# A nanobody against the loops of a DUF433 domain-containing protein

The surface covered by this nanobody (VHH) was made mostly of loops. Its target, a DUF433 domain-containing protein, presented one loop bearing two arginines and another in which a proline lay between two aromatic residues.

Target sequence: MREDLLKRIETNPKVMLGKPVIRGTRLTVEIILEKLSSGMTPEEIQMEYPFIQADDIRAALLYASEFLSLTGEYTIN

Starting nanobody: QVQLQESGGGLEQPGGSLRLSCATSGVILDDWVTGWYRQAPGKQRELVATFGLGDYIDYADFVEGRFTISRDNAKNTVYLQMNGLRPEDTAVYYCHAFFQSDDQSDFDSYWGQGTQVTVSS

The predicted pose of the binder on its target:
Amino acid sequence: MREDLLKRIETNPKVMLGKPVIRGTRLTVEIILEKLSSGMTPEEIQMEYPFIQADDIRAALLYASEFLSLTGEYTIN
Amino acid sequence: QVQLQESGGGLEQPGGSLRLSCATSGVILDDWVTGWYRQAPGKQRELVATFGLGDYIDYADFVEGRFTISRDNAKNTVYLQMNGLRPEDTAVYYCHAFFQSDDQSDFDSYWGQGTQVTVSS
Repeated sequence: MREDLLKRIETNPKVMLGKPVIRGTRLTVEIILEKLSSGMTPEEIQMEYPFIQADDIRAALLYASEFLSLTGEYTIN
Repeated sequence: QVQLQESGGGLEQPGGSLRLSCATSGVILDDWVTGWYRQAPGKQRELVATFGLGDYIDYADFVEGRFTISRDNAKNTVYLQMNGLRPEDTAVYYCHAFFQSDDQSDFDSYWGQGTQVTVSS
């Protein structure tokens, strides 16, 4: 579940200067977090970005959580 | 100037097949996220399939390998091949195209008019 969820997040230097995005899109984890922090619900985010699934939003949150933890590693093994 | 026009819906029997087409104009398919969505009466619109950047394709779990999204850039058309149709696939199917600028400050979102798919019970 956690590893499968993190696979929804992609980093590629040629996409958004390497910022983490939802795979196959230009929608950054950063923007998803900003929308949530402004009071948007997941449902409202999905209405604005119809290609986003609920698990994409969960993946963005998990990615941010992993980024903030311990050693700064983003890959779990 | 951006236009999406769906076609190919109709009435089918369970186990049957349909191919939906979305003719696009004003859309650059390589730069836009496109996809198919459906809405059954009394239900919320739900994602069926997306054709993302870098040719990344994704499907909703309920598709279970029965549908295939594809596109033909020369014809500016996105397709949904629907096989193994079930009564629960009955819905209006919508094409959607989405563009977001690199700095995330602007986006364009367009929907087609929808095409009815009805699978007899």

The basic loop ran from target Arg23 to Arg26 and met the binder's CDR2, with further contacts from CDR1 and CDR3. The aromatic loop, comprising target Tyr49, Pro50 and Phe51, lay against both CDR and framework residues, with target Gln53 at its edge. Numbering is sequential along each chain and follows no antibody scheme.

Every structure and binding verdict here came from computation, with no experimental measurement behind it. Each variant was made from the best design so far, the incumbent, and compared with it.

## CDR2 and the basic loop

The first variant combined Gly52His and Asp58Leu in CDR2. The glycine had only grazed target Gly24, while the aspartate had hydrogen-bonded to target Gln53. Together the mutations were computed to be neutral, and the starting design stayed. The histidine packed against target Gly24, Thr25 and Phe51 and the leucine against target Gln53, but binder Tyr37 lost its hydrogen bond to the backbone of target Pro50. New packing may have offset lost hydrogen bonds.

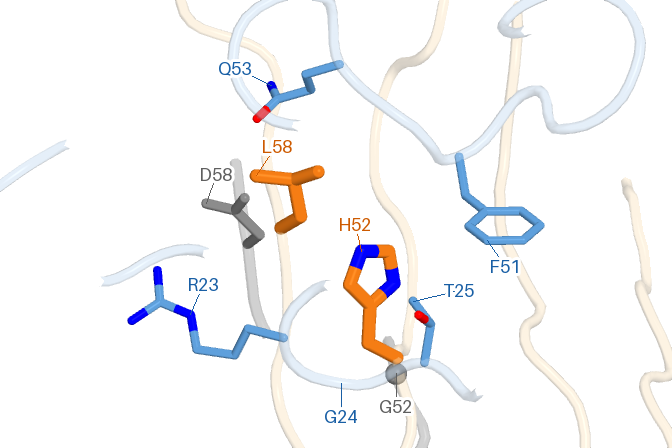
Gly52His and Asp58Leu near target Gly24, Thr25, Phe51 and Gln53, with old side chains in gray, new ones in orange and target residues in blue. Dashes in these pictures mark polar contacts in a single prediction; the text goes by what most predictions agree on, which may be fewer bonds.

Leu53Arg in CDR2 came with Asp102Glu in CDR3. The leucine had lain along target Gly24, Thr25 and Arg26, sharing a backbone hydrogen bond with the glycine, and the aspartate had formed a salt bridge with target Arg26. This pair was expected to help and became the incumbent. The arginine kept the leucine's contacts despite its like charge beside target Arg26, whereas the glutamate gave up the salt bridge. These local changes did not explain the gain, which may have come from a new salt bridge between binder Asp58 and target Arg8 and a hydrogen bond from the backbone of binder Tyr59 to target Gln53.

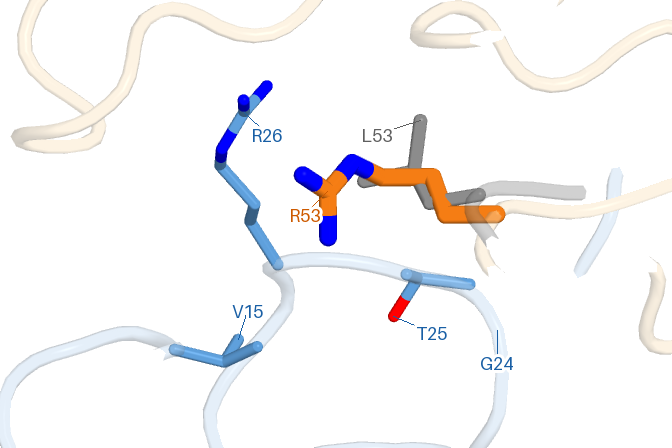
Leu53Arg beside target Val15, Gly24, Thr25 and Arg26.

Asp31Ala in CDR1 was paired with the reversion Glu102Asp. Binder Asp31 had held a salt bridge to target Arg26, while the glutamate had scarcely reached target Met16 and Arg26. The computed result was strongly unfavorable. Binder Asp102 regained its salt bridge, but the alanine made no lasting contact, and binder Gln100 lost a backbone hydrogen bond to target Arg26. An acid in CDR3 apparently could not stand in for the one in CDR1.

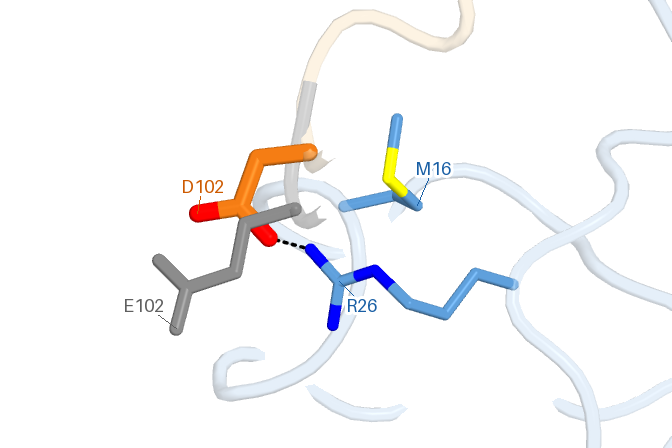
Glu102Asp with target Met16 and Arg26.

## Around target Phe51 and Gln53

Val33Phe enlarged a CDR1 side chain that had rested on target Thr25 and Phe51. It was expected to hurt considerably. The ring kept both contacts and reached target Arg26, while binder Arg53 shifted toward target Glu10 and Val15, and binder Asp58 lost its salt bridge to target Arg8. The ring was probably too bulky to fit without displacing CDR2.

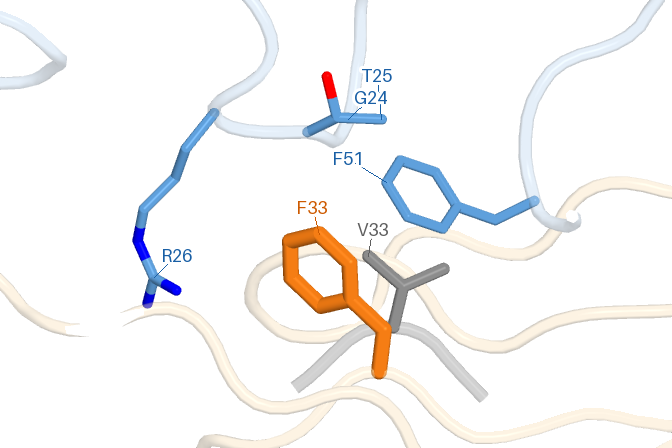
Val33Phe among target Gly24, Thr25, Arg26 and Phe51.

Binder Tyr59, in CDR2, had bonded to target Gln53 through its backbone. The mutation Tyr59Met was computed to be unfavorable and was discarded. Methionine kept the same hydrogen bond, so the contacts left the loss unexplained.

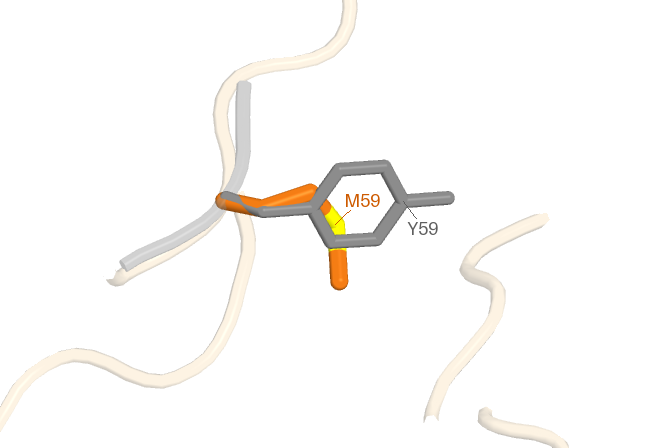
Tyr59Met, with no target residue near enough to be drawn.

Val33Ile was tried together with Gln104Gly in CDR3. The valine had touched target Thr25 and Phe51, and the glutamine had leaned on target Met16 and hydrogen-bonded to target Thr28. The combination was computed to be favorable, and both mutations were carried forward. Isoleucine retained the valine's partners, while glycine only brushed target Met16. One extra carbon may have filled space that a phenyl ring overfilled, although the glycine's flexibility could also have contributed.

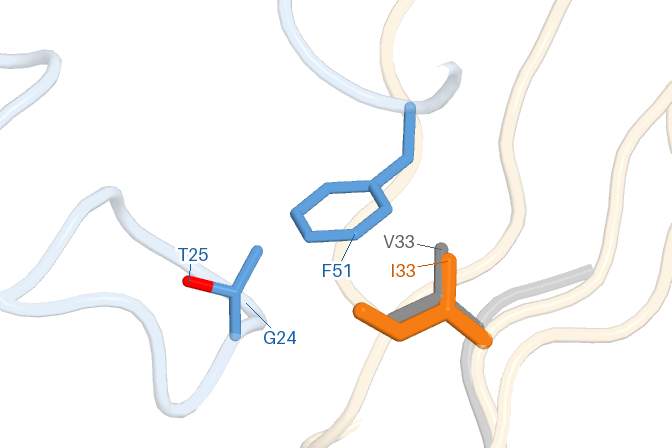
Val33Ile with target Gly24, Thr25 and Phe51.

The next variant joined Asp58Met to Gly104Arg. The aspartate had formed a salt bridge with target Arg8 and a hydrogen bond with target Gln53, close to the like charge of target Asp56; the glycine had hardly touched the target. The pair was expected to hurt badly. Although the new arginine paired with target Glu30, methionine offered only packing against target Gln53, and binder Leu47 and Tyr59 lost their contacts with that residue. Disruption of this polar network was a plausible cause. Leucine had been tolerated at binder position 58 before the network was complete, but neither replacement was tested alone.

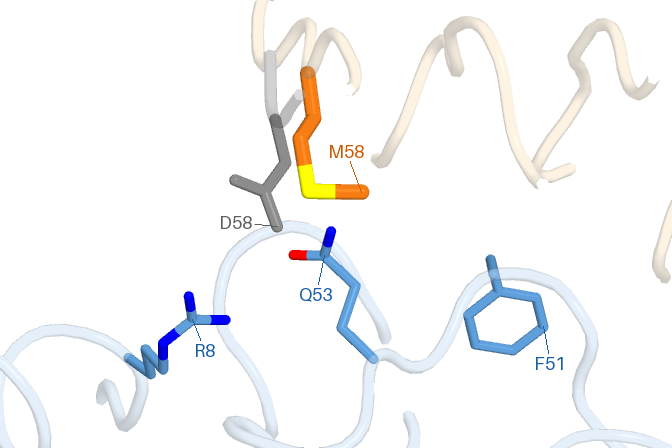
Asp58Met near target Arg8, Phe51 and Gln53.

Arg53Leu and Tyr56Arg moved a positive charge along CDR2. In this incumbent, binder Arg53 had contacted target Gly24 through packing and a backbone hydrogen bond, and the tyrosine had covered target Arg23 and Gly24. The exchange was computed to be unfavorable. Leucine kept the backbone bond, but the new arginine sat close to target Arg23, and binder Asp58 turned to that residue, leaving target Arg8 and Gln53. Charge repulsion or the diverted aspartate could have been responsible.

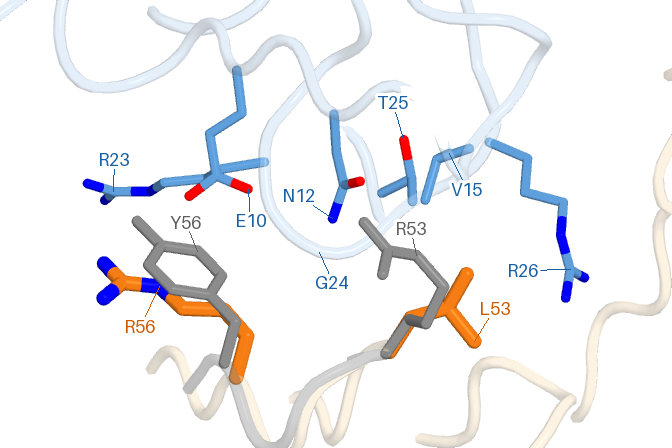
Arg53Leu and Tyr56Arg along target Arg23, Gly24, Thr25 and Arg26.

## The rim at target Glu48 and Tyr49

Phe107Leu altered a CDR3 residue that had packed against target Glu48. Predicted binding was essentially unchanged, and the incumbent stood. Leucine settled against target Tyr49 instead, suggesting that the aromatic ring offered nothing special here.

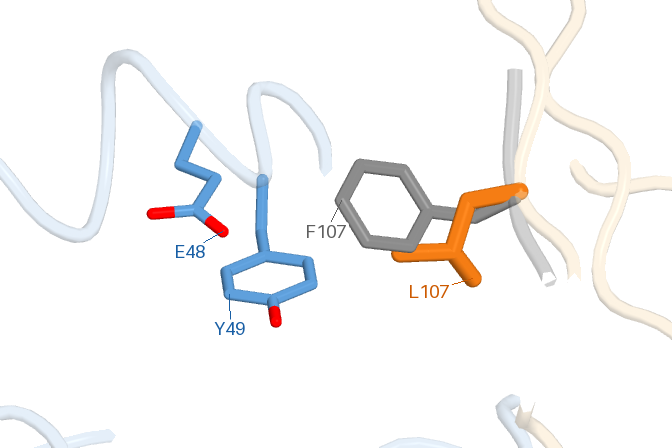
Phe107Leu beside target Glu48 and Tyr49.

Phe107Asp replaced the same ring, still resting on target Glu48, with a short acid. This mutation was expected to help, and it entered the incumbent. The aspartate made only glancing contact with target Tyr49, so no new bond accounted for the gain. A small polar group may simply have suited this rim better than a hydrophobic one.

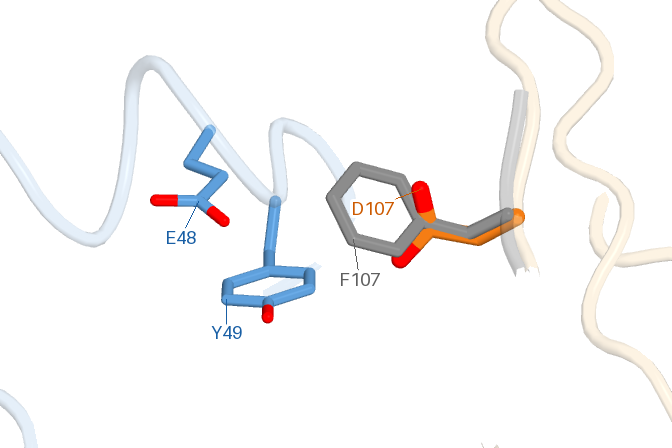
Phe107Asp beside target Glu48 and Tyr49.

## Partners of target Arg26 and Pro50

Asp31Trp in CDR1 accompanied Ser101Asp in CDR3. Both old residues had faced target Arg26, the aspartate in a salt bridge and the serine at the limit of contact. The variant was computed to be highly unfavorable. Tryptophan packed against the arginine without balancing its charge, the new aspartate remained marginal, and binder Gln100 again lost its backbone hydrogen bond. The resemblance to the Asp31Ala variant pointed to a need for the acid at binder position 31, though each case involved a second mutation.

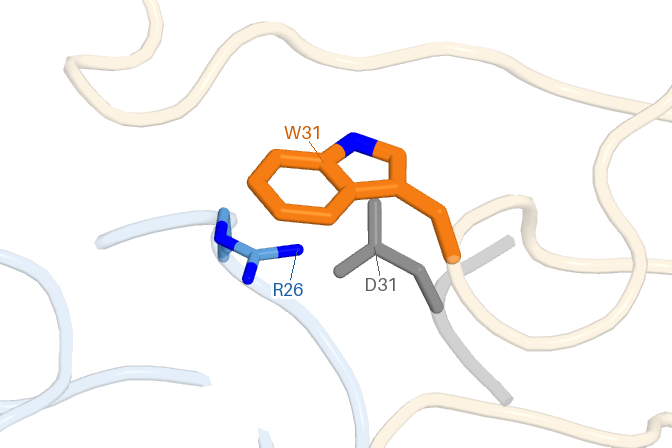
Asp31Trp next to target Arg26.

Within CDR3, His96Arg was combined with Asp103His. The original histidine had rested on target Pro50, and the aspartate had skimmed target Met16. These mutations were expected to hurt. Neither new side chain made much contact, and the binder loosened around the aromatic loop: its Tyr37 lost a hydrogen bond to the backbone of target Phe51, its Phe98 left target Tyr49, and its Trp111 left target Pro50. A long, charged side chain probably fitted poorly beside the proline.

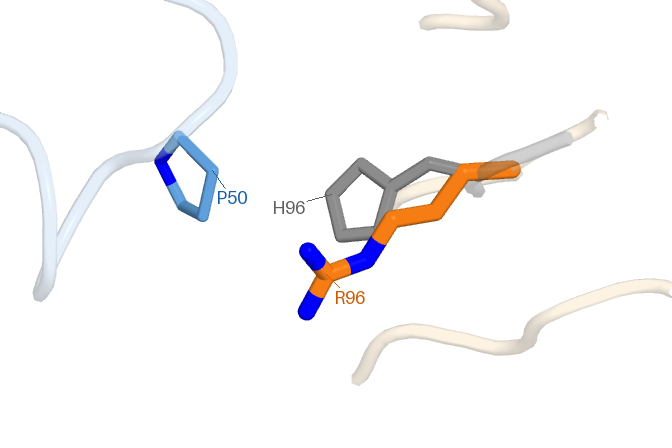
His96Arg next to target Pro50.

Glu102Asp was then made alone, shortening a side chain that had only grazed target Met16 and Arg26. It was expected neither to help nor to hurt, so glutamate remained. The restored salt bridge to target Arg26 evidently added little. In hindsight this implicated Asp31Ala in the earlier loss and Leu53Arg in the earlier gain, although the background had since changed.

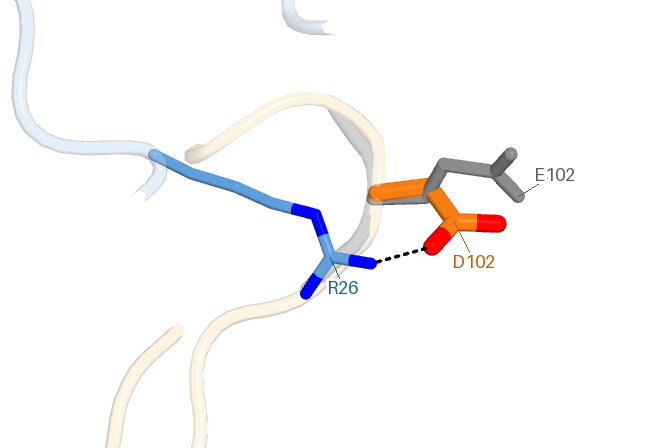
Glu102Asp next to target Arg26.

## The turn at target Gly24 and the aromatic loop

Gly52Asp added a side chain where CDR2 had lightly touched target Gly24. Its computed effect was strongly unfavorable. The aspartate packed against that glycine, while binder Tyr56 lost contact with it, binder Leu47 left target Gln53, and binder Asp58 lost its salt bridge to target Arg8. Because the larger histidine had been tolerated here alongside Asp58Leu, an unpaired negative charge seemed a likelier cause than bulk alone.

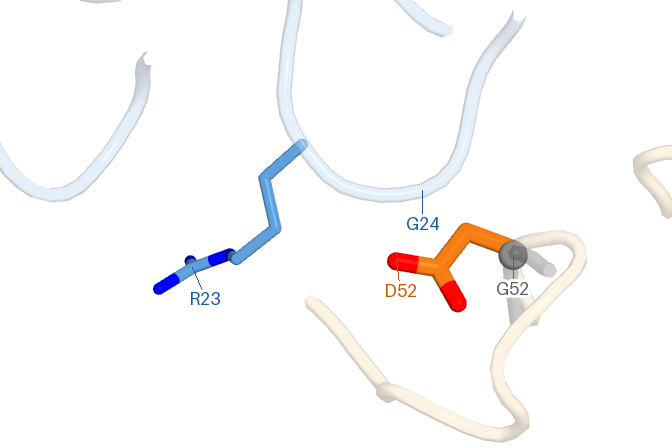
Gly52Asp beside target Arg23 and Gly24.

Arg53Asp reversed a CDR2 charge and was accompanied by Gly104Ser. The arginine had bonded to the backbone of target Gly24 and lain against the similarly charged target Arg26, while binder Gly104 had just reached target Met16. Together they were expected to hurt severely. The aspartate kept the backbone bond and gained a salt bridge to target Arg26, and the serine remained peripheral, but binder Asp58 parted from target Arg8 and binder Leu47 from target Gln53. An attractive local charge pair may have come at the expense of the wider fit.

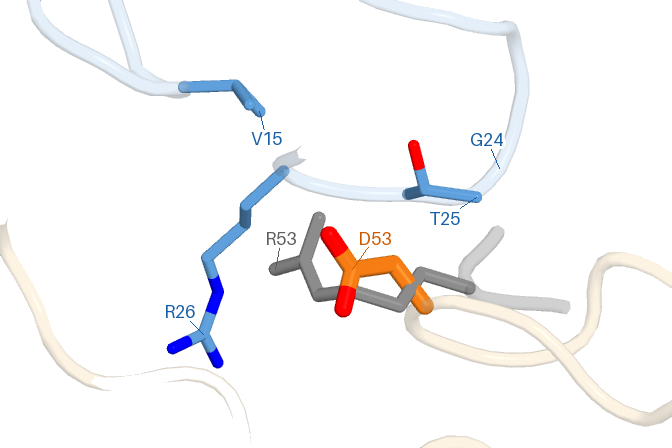
Arg53Asp with target Val15, Gly24, Thr25 and Arg26.

Phe98Gln and Asp107Ser both lay in CDR3. The phenylalanine had spanned target Tyr49, Pro50 and Phe51, and the aspartate had brushed target Tyr49. The pair was computed to make little difference and was not adopted. Glutamine touched only target Phe51, serine had no steady partner, and binder His96 lost its packing on target Pro50. The contacts did not explain why this thinner packing was tolerated.

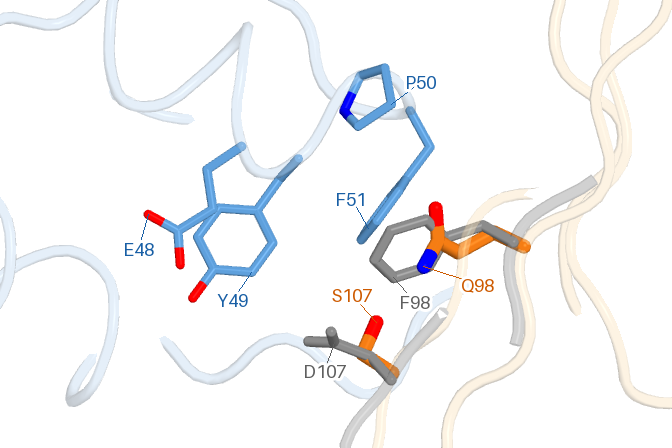
Phe98Gln and Asp107Ser near target Glu48, Tyr49, Pro50 and Phe51.

## The whole interface

The best design carried Val33Ile, Leu53Arg, Asp102Glu, Gln104Gly and Phe107Asp. Its predicted binding was far more favorable than that of the starting nanobody, and its interface was modelled with confidence.

Final nanobody: QVQLQESGGGLEQPGGSLRLSCATSGVILDDWITGWYRQAPGKQRELVATFGRGDYIDYADFVEGRFTISRDNAKNTVYLQMNGLRPEDTAVYYCHAFFQSEDGSDDDSYWGQGTQVTVSS

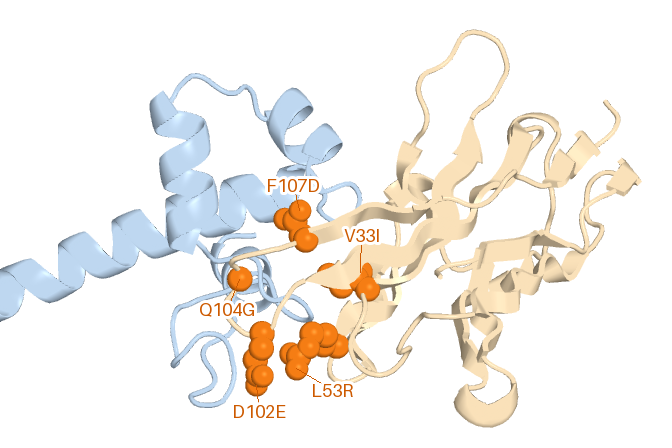
The final complex, with the target in pale blue, the binder in pale orange and side chains that differ from the start as orange spheres.

At the basic loop, the predictions favored an acid at binder position 31 facing target Arg26, supported by hydrogen bonds from binder Gln100. Against target Gly24, they favored a binder with arginine at 53 and tyrosine at 56. Beyond the loop, they favored binder Asp58 linking target Arg8 and Gln53, an arrangement disrupted in several unfavorable variants.

At the aromatic loop, the preferred binder placed a medium-sized aliphatic residue at 33 against target Thr25 and Phe51, and surrounded target Pro50 with its own Tyr37, His96 and Trp111. At the rim, aspartate at binder position 107 was preferred to a hydrophobic residue, and tyrosine was preferred to methionine at 59.

The predictions argued directly against phenylalanine at binder position 33 and aspartate at 52 and, through paired mutations, against an acid at 53 or arginine at 56 or 96. They gave little reason to add a salt bridge if the surrounding contacts were lost in making it.